A minibinder against a Bacillales superfamily I helicase

A tyrosine on one of the target's helices marks this site, with four side chains of the starting minibinder gathered around it. The target is a superfamily I DNA and RNA helicase from Bacillales, possibly a single domain of it. Every structure here was predicted, and every binding outcome was computed from those models rather than measured.

Target sequence: MLWNKVVPREMEGELIAPQSTKRKGPEPEIIKVESFAKEMDMVVNKILQHHQEMKVPFSEILILYRVKCTHQLGVIDTIKFTLDRYQLPYDRISENNESKRTFKRKENWIKISTIDSSKGLNFQAVFIVNVDSMPFPLKEDKEREVSLLYIAMTRAKEHLFLSYSGISEFTQYFDEYQKKGRWKKSM

Starting binder: NEEEEDEENDNNSKVEIFKVSKYELLQILLEIMEKYIEESGNKGGSSKLLEILKEAIEEAEEEEKKKKQ

The predicted pose of the binder on its target:
Amino acid sequence: MLWNKVVPREMEGELIAPQSTKRKGPEPEIIKVESFAKEMDMVVNKILQHHQEMKVPFSEILILYRVKCTHQLGVIDTIKFTLDRYQLPYDRISENNESKRTFKRKENWIKISTIDSSKGLNFQAVFIVNVDSMPFPLKEDKEREVSLLYIAMTRAKEHLFLSYSGISEFTQYFDEYQKKGRWKKSM
Amino acid sequence: NEEEEDEENDNNSKVEIFKVSKYELLQILLEIMEKYIEESGNKGGSSKLLEILKEAIEEAEEEEKKKKQ
């Protein structure tokens, strides 16, 4: 039970740090596409846009995912194939590789990680992909899955994107909000 | 057979991108969390995340009020 250390104060302050400084980034965006492959094409294009137009270094860009693979296709493999196709440098954050935090990585490398492996890190731009894999079907610990999504969102200092291509208990809420016309279409 | 599907690939434009406020995102998480708490009964452990979400929502709401000034 150690896990539900969704320990409060630090993380909520990081997500909603309205008292410290006014953030200049646009409102978060939700991206819905018809397949994970096309989702990753959109995500990489958004990454390029932010790198080129807003001068976000690749090292301040984080792609988060919940699971390495699903029934049909490897999530991490698709992420890596897409980045490779765009010839973008990336590095995968390992739970056991603390040297990557300090001095071994160039600021030019996009970071990819599971949500669990990203704890304690903050990035200017965060892309939470494949959200339809949440809640991940584990032993009925769905509250932990909500905590994980919240934690993932709090990794972002300025720019936050959530994307999905399928249906889950989480994305059904996104779909319902969109159907009610609450969200403004940005494209 | 399947080769003609590429030419009618206009469905590739089914990309939907929406801007959402931090307030709206947090509200969705709160709704999901409240549903799960209700389904599982009254678990004290889950109340910490619920409290965090409610406080974060209040802060986001205050931030939106400042933007309207």

That tyrosine, target Y150, met binder L26, L29, I52 and L53. The binder's first helix lay across a largely hydrophobic surface that included target V146, M153, F170, Y173 and Y177, with its second helix alongside. A short binder strand paired with the target strand at I30 and K32. Each design was made from the current lead and compared with it.

The first design combined L25I and E59L. Binder L25, in the first helix, rested against target P28 and M153, and E59, in the second, against target I16. The pair had no predicted effect on binding. Isoleucine kept both of leucine's contacts, as a hydrophobe of equal size might, while L59 only grazed target P18.

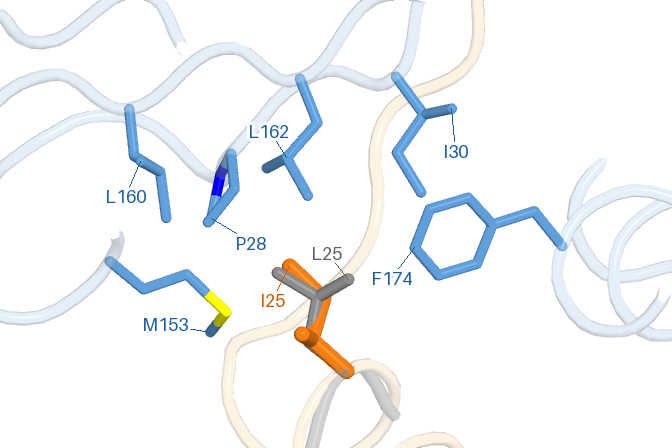
L25I near target P28, M153 and F174, with the old side chain gray, the new one orange and target residues blue. Here and below, any dashes link polar atoms that lie close in one sampled model; a bond that most other predictions lack is treated as absent in the text.

Next came F18L, in the binder strand, and V20I, in the loop after it. The old residues made backbone hydrogen bonds to target I30 and P28 respectively, with F18 also touching Q178 and V20 touching I30. Predicted binding was unchanged relative to the current lead. Both hydrogen bonds survived and both new side chains reached target Y177, an added contact that brought no evident benefit here.

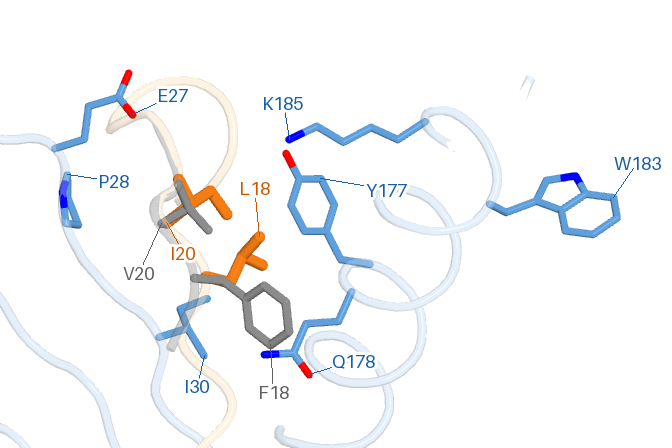
F18L and V20I with target P28, I30, Y177 and Q178.

N12D changed a binder loop residue with no lasting target contact, and its companion E59S removed the glutamate lying against target I16. Introducing them left the computed affinity where it was. D12 brushed target E34 and S59 held no contact, suggesting that the glutamate had contributed little.

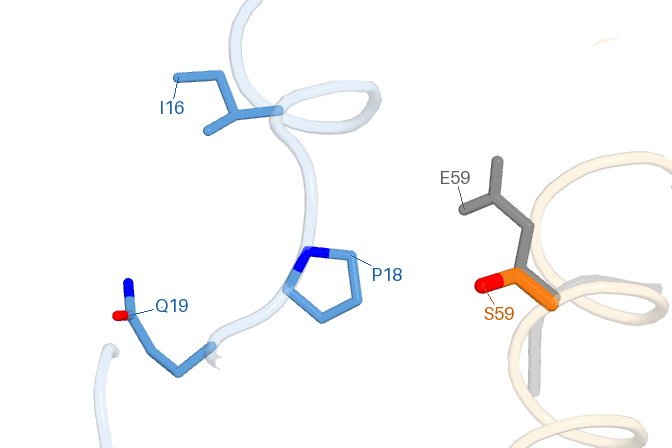
E59S beside target I16, P18 and Q19.

F18S and E31A shrank two binder side chains. F18 lay against target Q178, while E31, in the first helix, touched target Y173 and hydrogen-bonded to Y177. The complex was predicted to form about as readily. S18 kept the backbone bond to I30 and added a hydrogen bond to Q178, and A31 retained only Y173. The strand pairing probably mattered more than the aromatic ring.

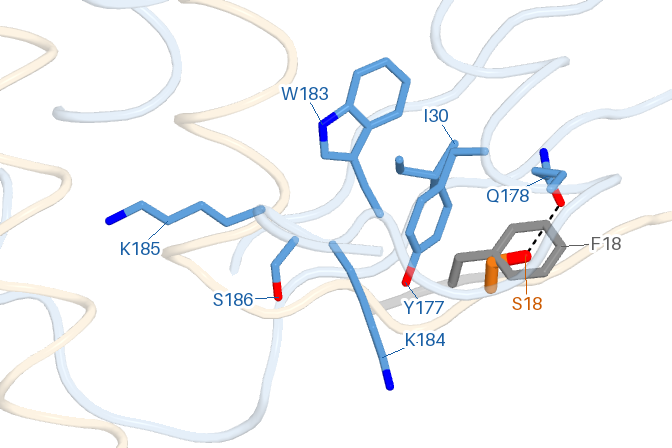
F18S with target I30, Y177 and Q178.

E24R and E31N both fell in the first helix, where E24 skimmed target W183 and E31 met Y173 and Y177. Compared with the current lead, this design showed no real change in modelled affinity. R24 settled against Y177 and N31 kept only Y173, so the hydrogen bond from position 31 again looked dispensable.

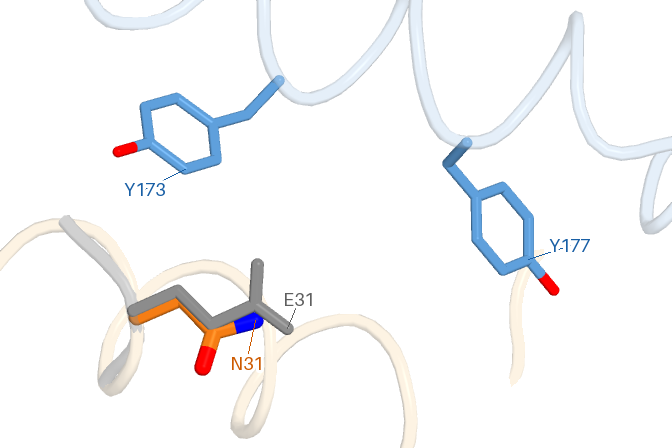
E31N next to target Y173 and Y177.

I32G was paired with E59S. Binder I32, in the first helix, sat among target V146, F170 and Y173, and E59 touched I16. With these installed, the binder was predicted to be far inferior. G32 hardly reached Y173, S59 held no contact, and binder E31 and L49 lost their packing against target Y173 and Y150 respectively. Since E59S had been tolerated earlier, I32G was the likely cause. Glycine leaves a hydrophobic space unfilled and also tends to destabilize a helix.

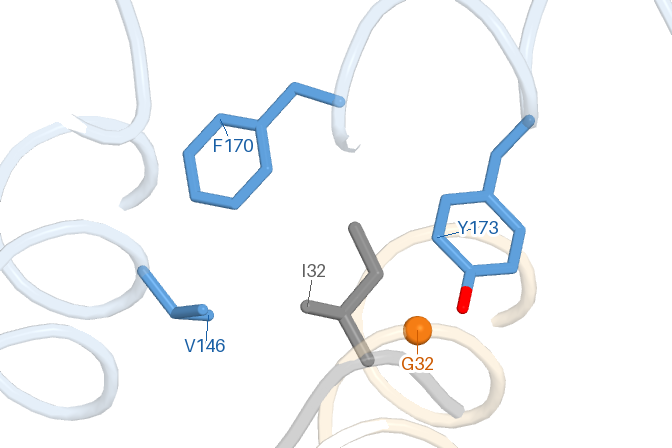
I32G among target V146, F170 and Y173.

L49S and E59N altered the second helix, where L49 covered target V146, S147 and Y150 and E59 met I16. Their predicted effect was neutral. S49 hydrogen-bonded to S147, N59 made no persistent contact, and binder I37 came against target E143. Those new interactions may have offset the lost leucine packing.

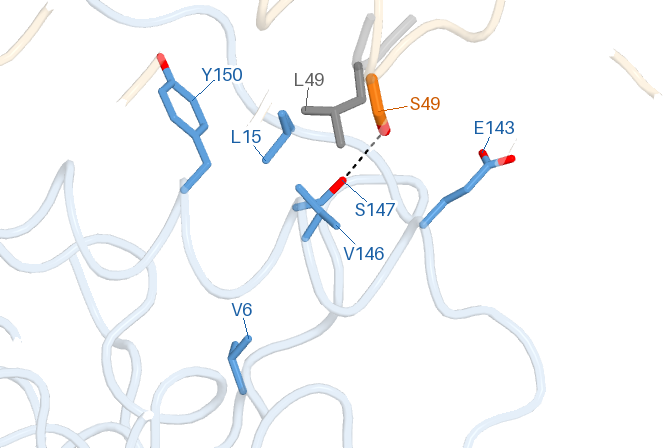
L49S near target V146, S147 and Y150.

The following design carried N9D, at a loop position without stable target contacts, and I28V, at a first-helix residue touching target F174 and Y177. The predicted binding matched that of the current lead. Valine still reached both rings, which probably explains the tolerance. D9 came near the like-charged target E34 with no net penalty apparent, and binder S13 picked up target K38.

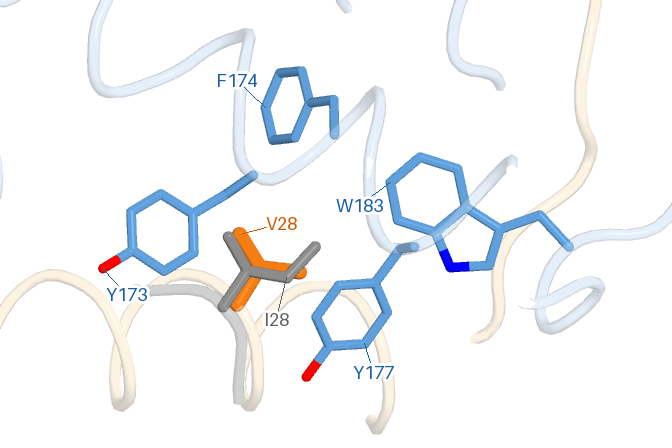
I28V beside target Y173, F174 and Y177.

V20I was then combined with L49M. Binder V20 touched target P28 and I30, and L49 touched V146, S147 and Y150. Introducing the two increased the predicted affinity, and this design became the current lead. The binder shifted on the target: I20 added Y177, M49 kept S147 and Y150 but left V146, and binder E31 lost Y173. V20I had reached Y177 before without a gain, alongside F18L, and L49M was never tried alone. The pair may have seated the binder better, but neither can take the credit.

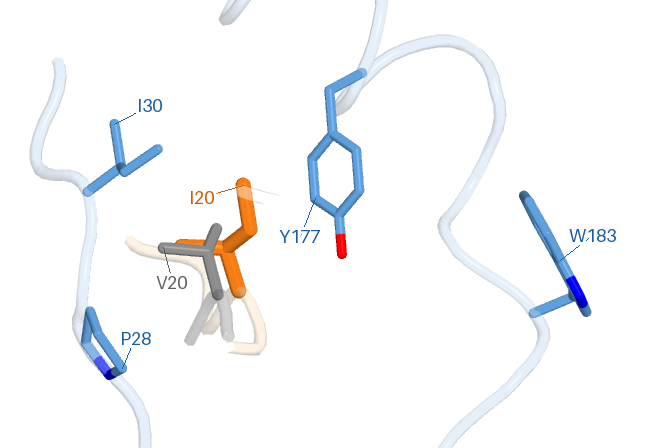
V20I with target P28, I30 and Y177.

On that background, E16I and K19R changed the binder strand. E16 made a backbone bond to target K32 and a hydrogen bond to Q178, while K19 formed a salt bridge with target E29. In the prediction, the complex formed just as readily. The pose moved, but I16 kept the backbone bond and lay against K32 and Q178, and R19 kept the salt bridge. Preserving the pairing and the positive charge was apparently enough.

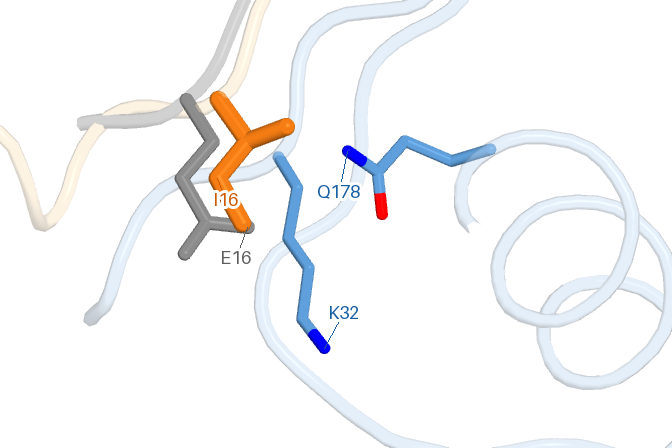
E16I beside target K32 and Q178.

S13Y and E24Q followed. Binder S13, in a loop, grazed target E34, and E24 now had a hydrogen bond to Y177 and a salt bridge to K184. Against the current lead, computed affinity neither rose nor fell appreciably. Y13 found no lasting partner, Q24 leaned on target Y177 and R182, and binder E31 regained Y173. The salt bridge was presumably worth little, as is common for exposed ones.

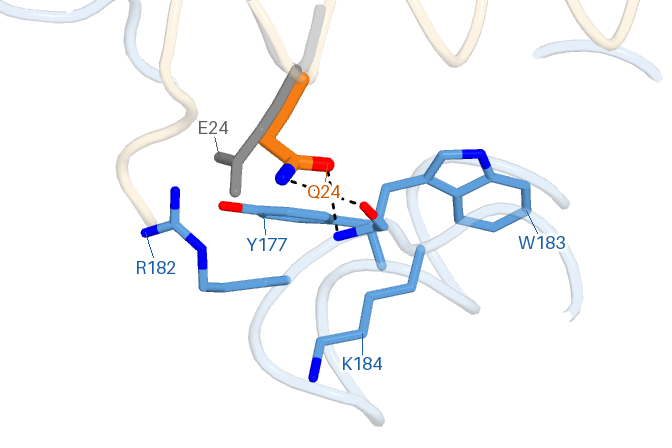
E24Q near target Y177, R182 and K184.

D6L and K43T replaced two binder loop residues, neither in sustained contact with the target. With them in place, the binder was predicted to be equivalent. The new residues also stayed clear, which would account for the result.

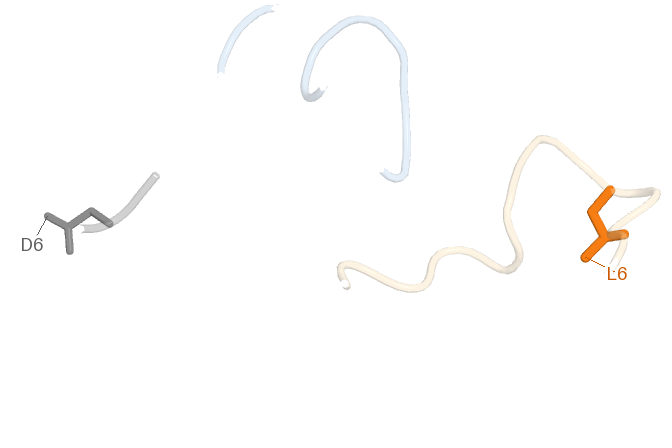
D6L, with the old binder laid onto the new pose and no target residue close enough to draw.

N11D changed another loop residue away from the interface, while M33Q replaced a first-helix methionine lying against target E143 and V146. No effect on binding was predicted. D11 stayed clear, Q33 kept both contacts and hydrogen-bonded to E143, and binder E31 recovered Y173. A position between an acid and a hydrophobe can plausibly use either kind of long side chain.

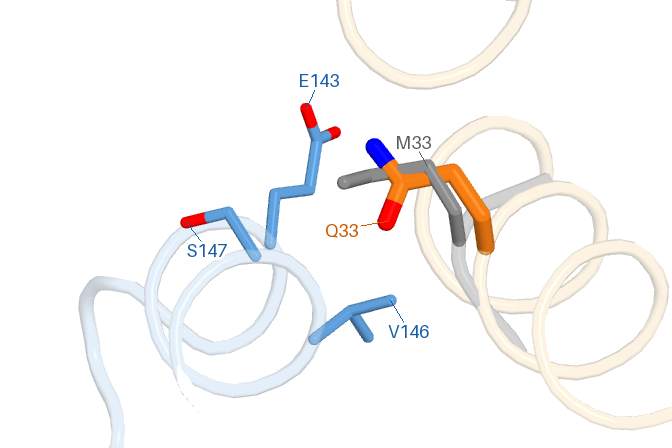
M33Q with target E143, V146 and S147.

E4V and I32M came next. Binder E4 was a loop residue with no regular partner, and I32 filled the space between target V146, F170 and Y173. The modelled binding stayed level with the current lead. V4 remained free, and M32 kept all three contacts. Binder K35 gained a salt bridge to target E169, while Y36 lost packing against E143 and E169. Taken with the glycine result, this suggested that position 32 needed hydrophobic bulk more than a particular shape.

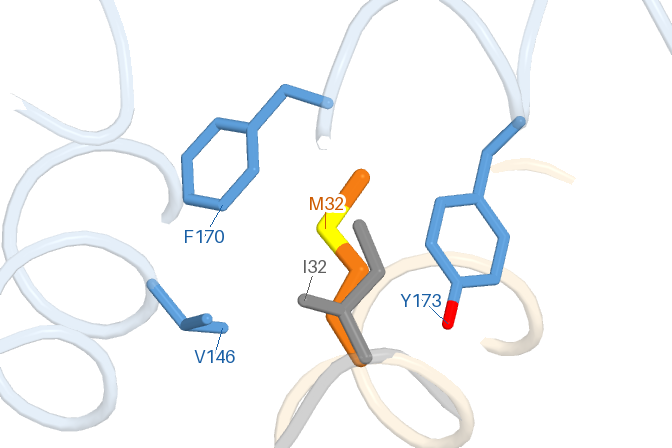
I32M among target V146, F170 and Y173.

N42P and G45D lay in the loop between the binder's helices, where neither original residue held a target contact. Introducing them raised the predicted affinity, and this design took over as the current lead. P42 only brushed target E143 and D45 had no stable partner, but their neighbors engaged: binder K43 and S46 both came against E143, and K43 made a backbone hydrogen bond to it. Adding a proline and removing a glycine both restrict a backbone, so the loop may have been held in a shape suited to E143. The two contributions could not be separated.

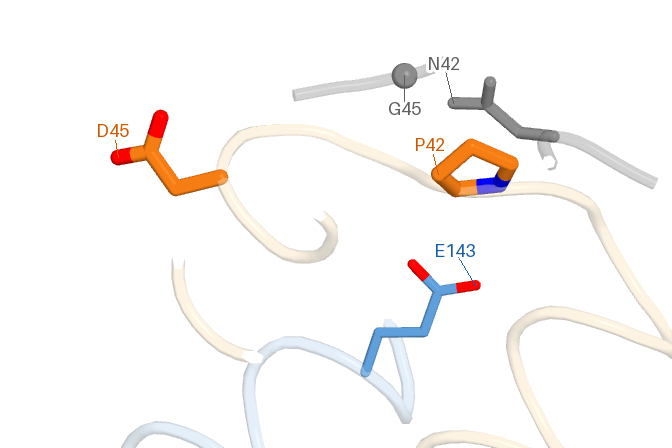
G45D and N42P near target E143, with the old binder laid onto the new pose.

E16D and E59R were made on this new lead. Binder E16 paired with target K32, hydrogen-bonded to Q178 and formed a salt bridge with R182, while E59 skimmed target T21. The complex was expected to form as readily as before. D16 lost the hydrogen bond to Q178 but kept the pairing and salt bridge, and R59 rested against target P18. Both positions again seemed permissive.

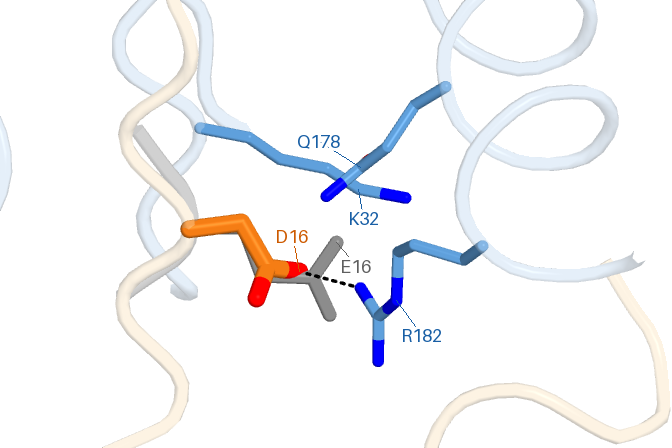
E16D with target K32, Q178 and R182.

Y36W and L53F enlarged one residue in each helix. Binder Y36 touched target K142, E143, V146 and F170 and hydrogen-bonded to E169, and L53 lay against Y150. Relative to the current lead, this design showed a large loss of predicted affinity. The pose shifted, W36 lost V146, F170 and the hydrogen bond, and binder K43 and S46 lost their packing against E143. New contacts from F53 to target V146 and from binder F18 to target F174 did not compensate. The extra bulk probably displaced the helices, though either mutation could have been responsible.

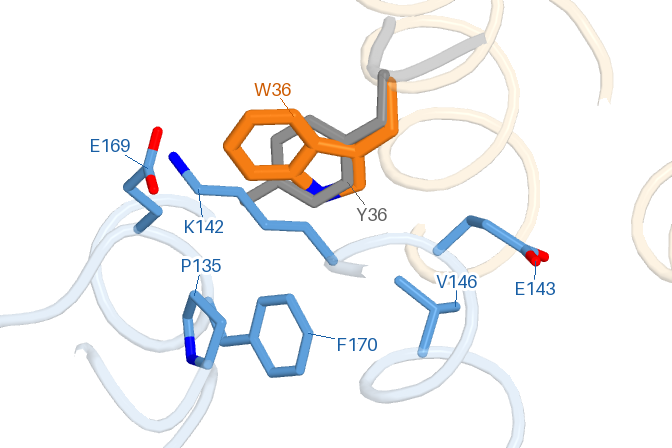
Y36W near target K142, E143, V146, E169 and F170.

The best design overall carried V20I, L49M, N42P and G45D. Its predicted binding was far better than the starting binder's, and its interface was modelled with confidence.

Final binder: NEEEEDEENDNNSKVEIFKISKYELLQILLEIMEKYIEESGPKGDSSKMLEILKEAIEEAEEEEKKKKQ

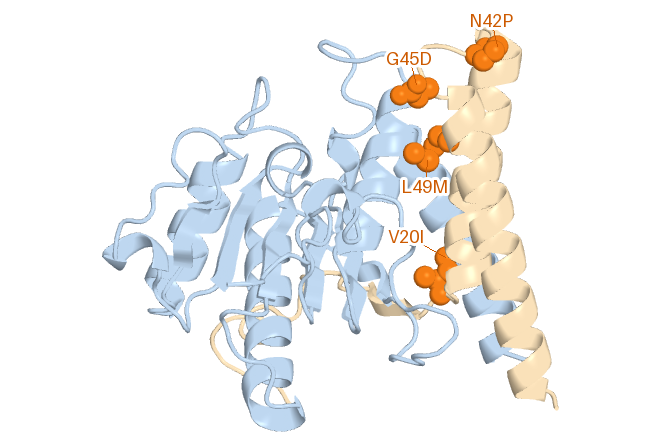
The final complex, with the target pale blue, the binder pale orange and the side chains that differ from the start as orange spheres.

For this target, the predictions favor a hydrophobic first-helix face at binder positions 25, 28, 29 and 32, with isoleucine or methionine at 32 to reach target V146, F170 and Y173. Binder L26, M49, I52 and L53 surround target Y150, although serine was tolerated at 49 and positions 26, 29 and 52 were never varied. Backbone bonds from binder 16, 18 and 20 hold target K32, I30 and P28. The side chains at 16 and 18 can vary, while I20 was favored together with M49. The models also favor Y36 reaching target E169, and a loop carrying P42 and D45 that brings its neighbors against target E143. Positions 24, 31 and 59 and the N-terminal loop appear to offer little to gain. What the predictions argue against is emptying position 32 or enlarging 36 and 53 together.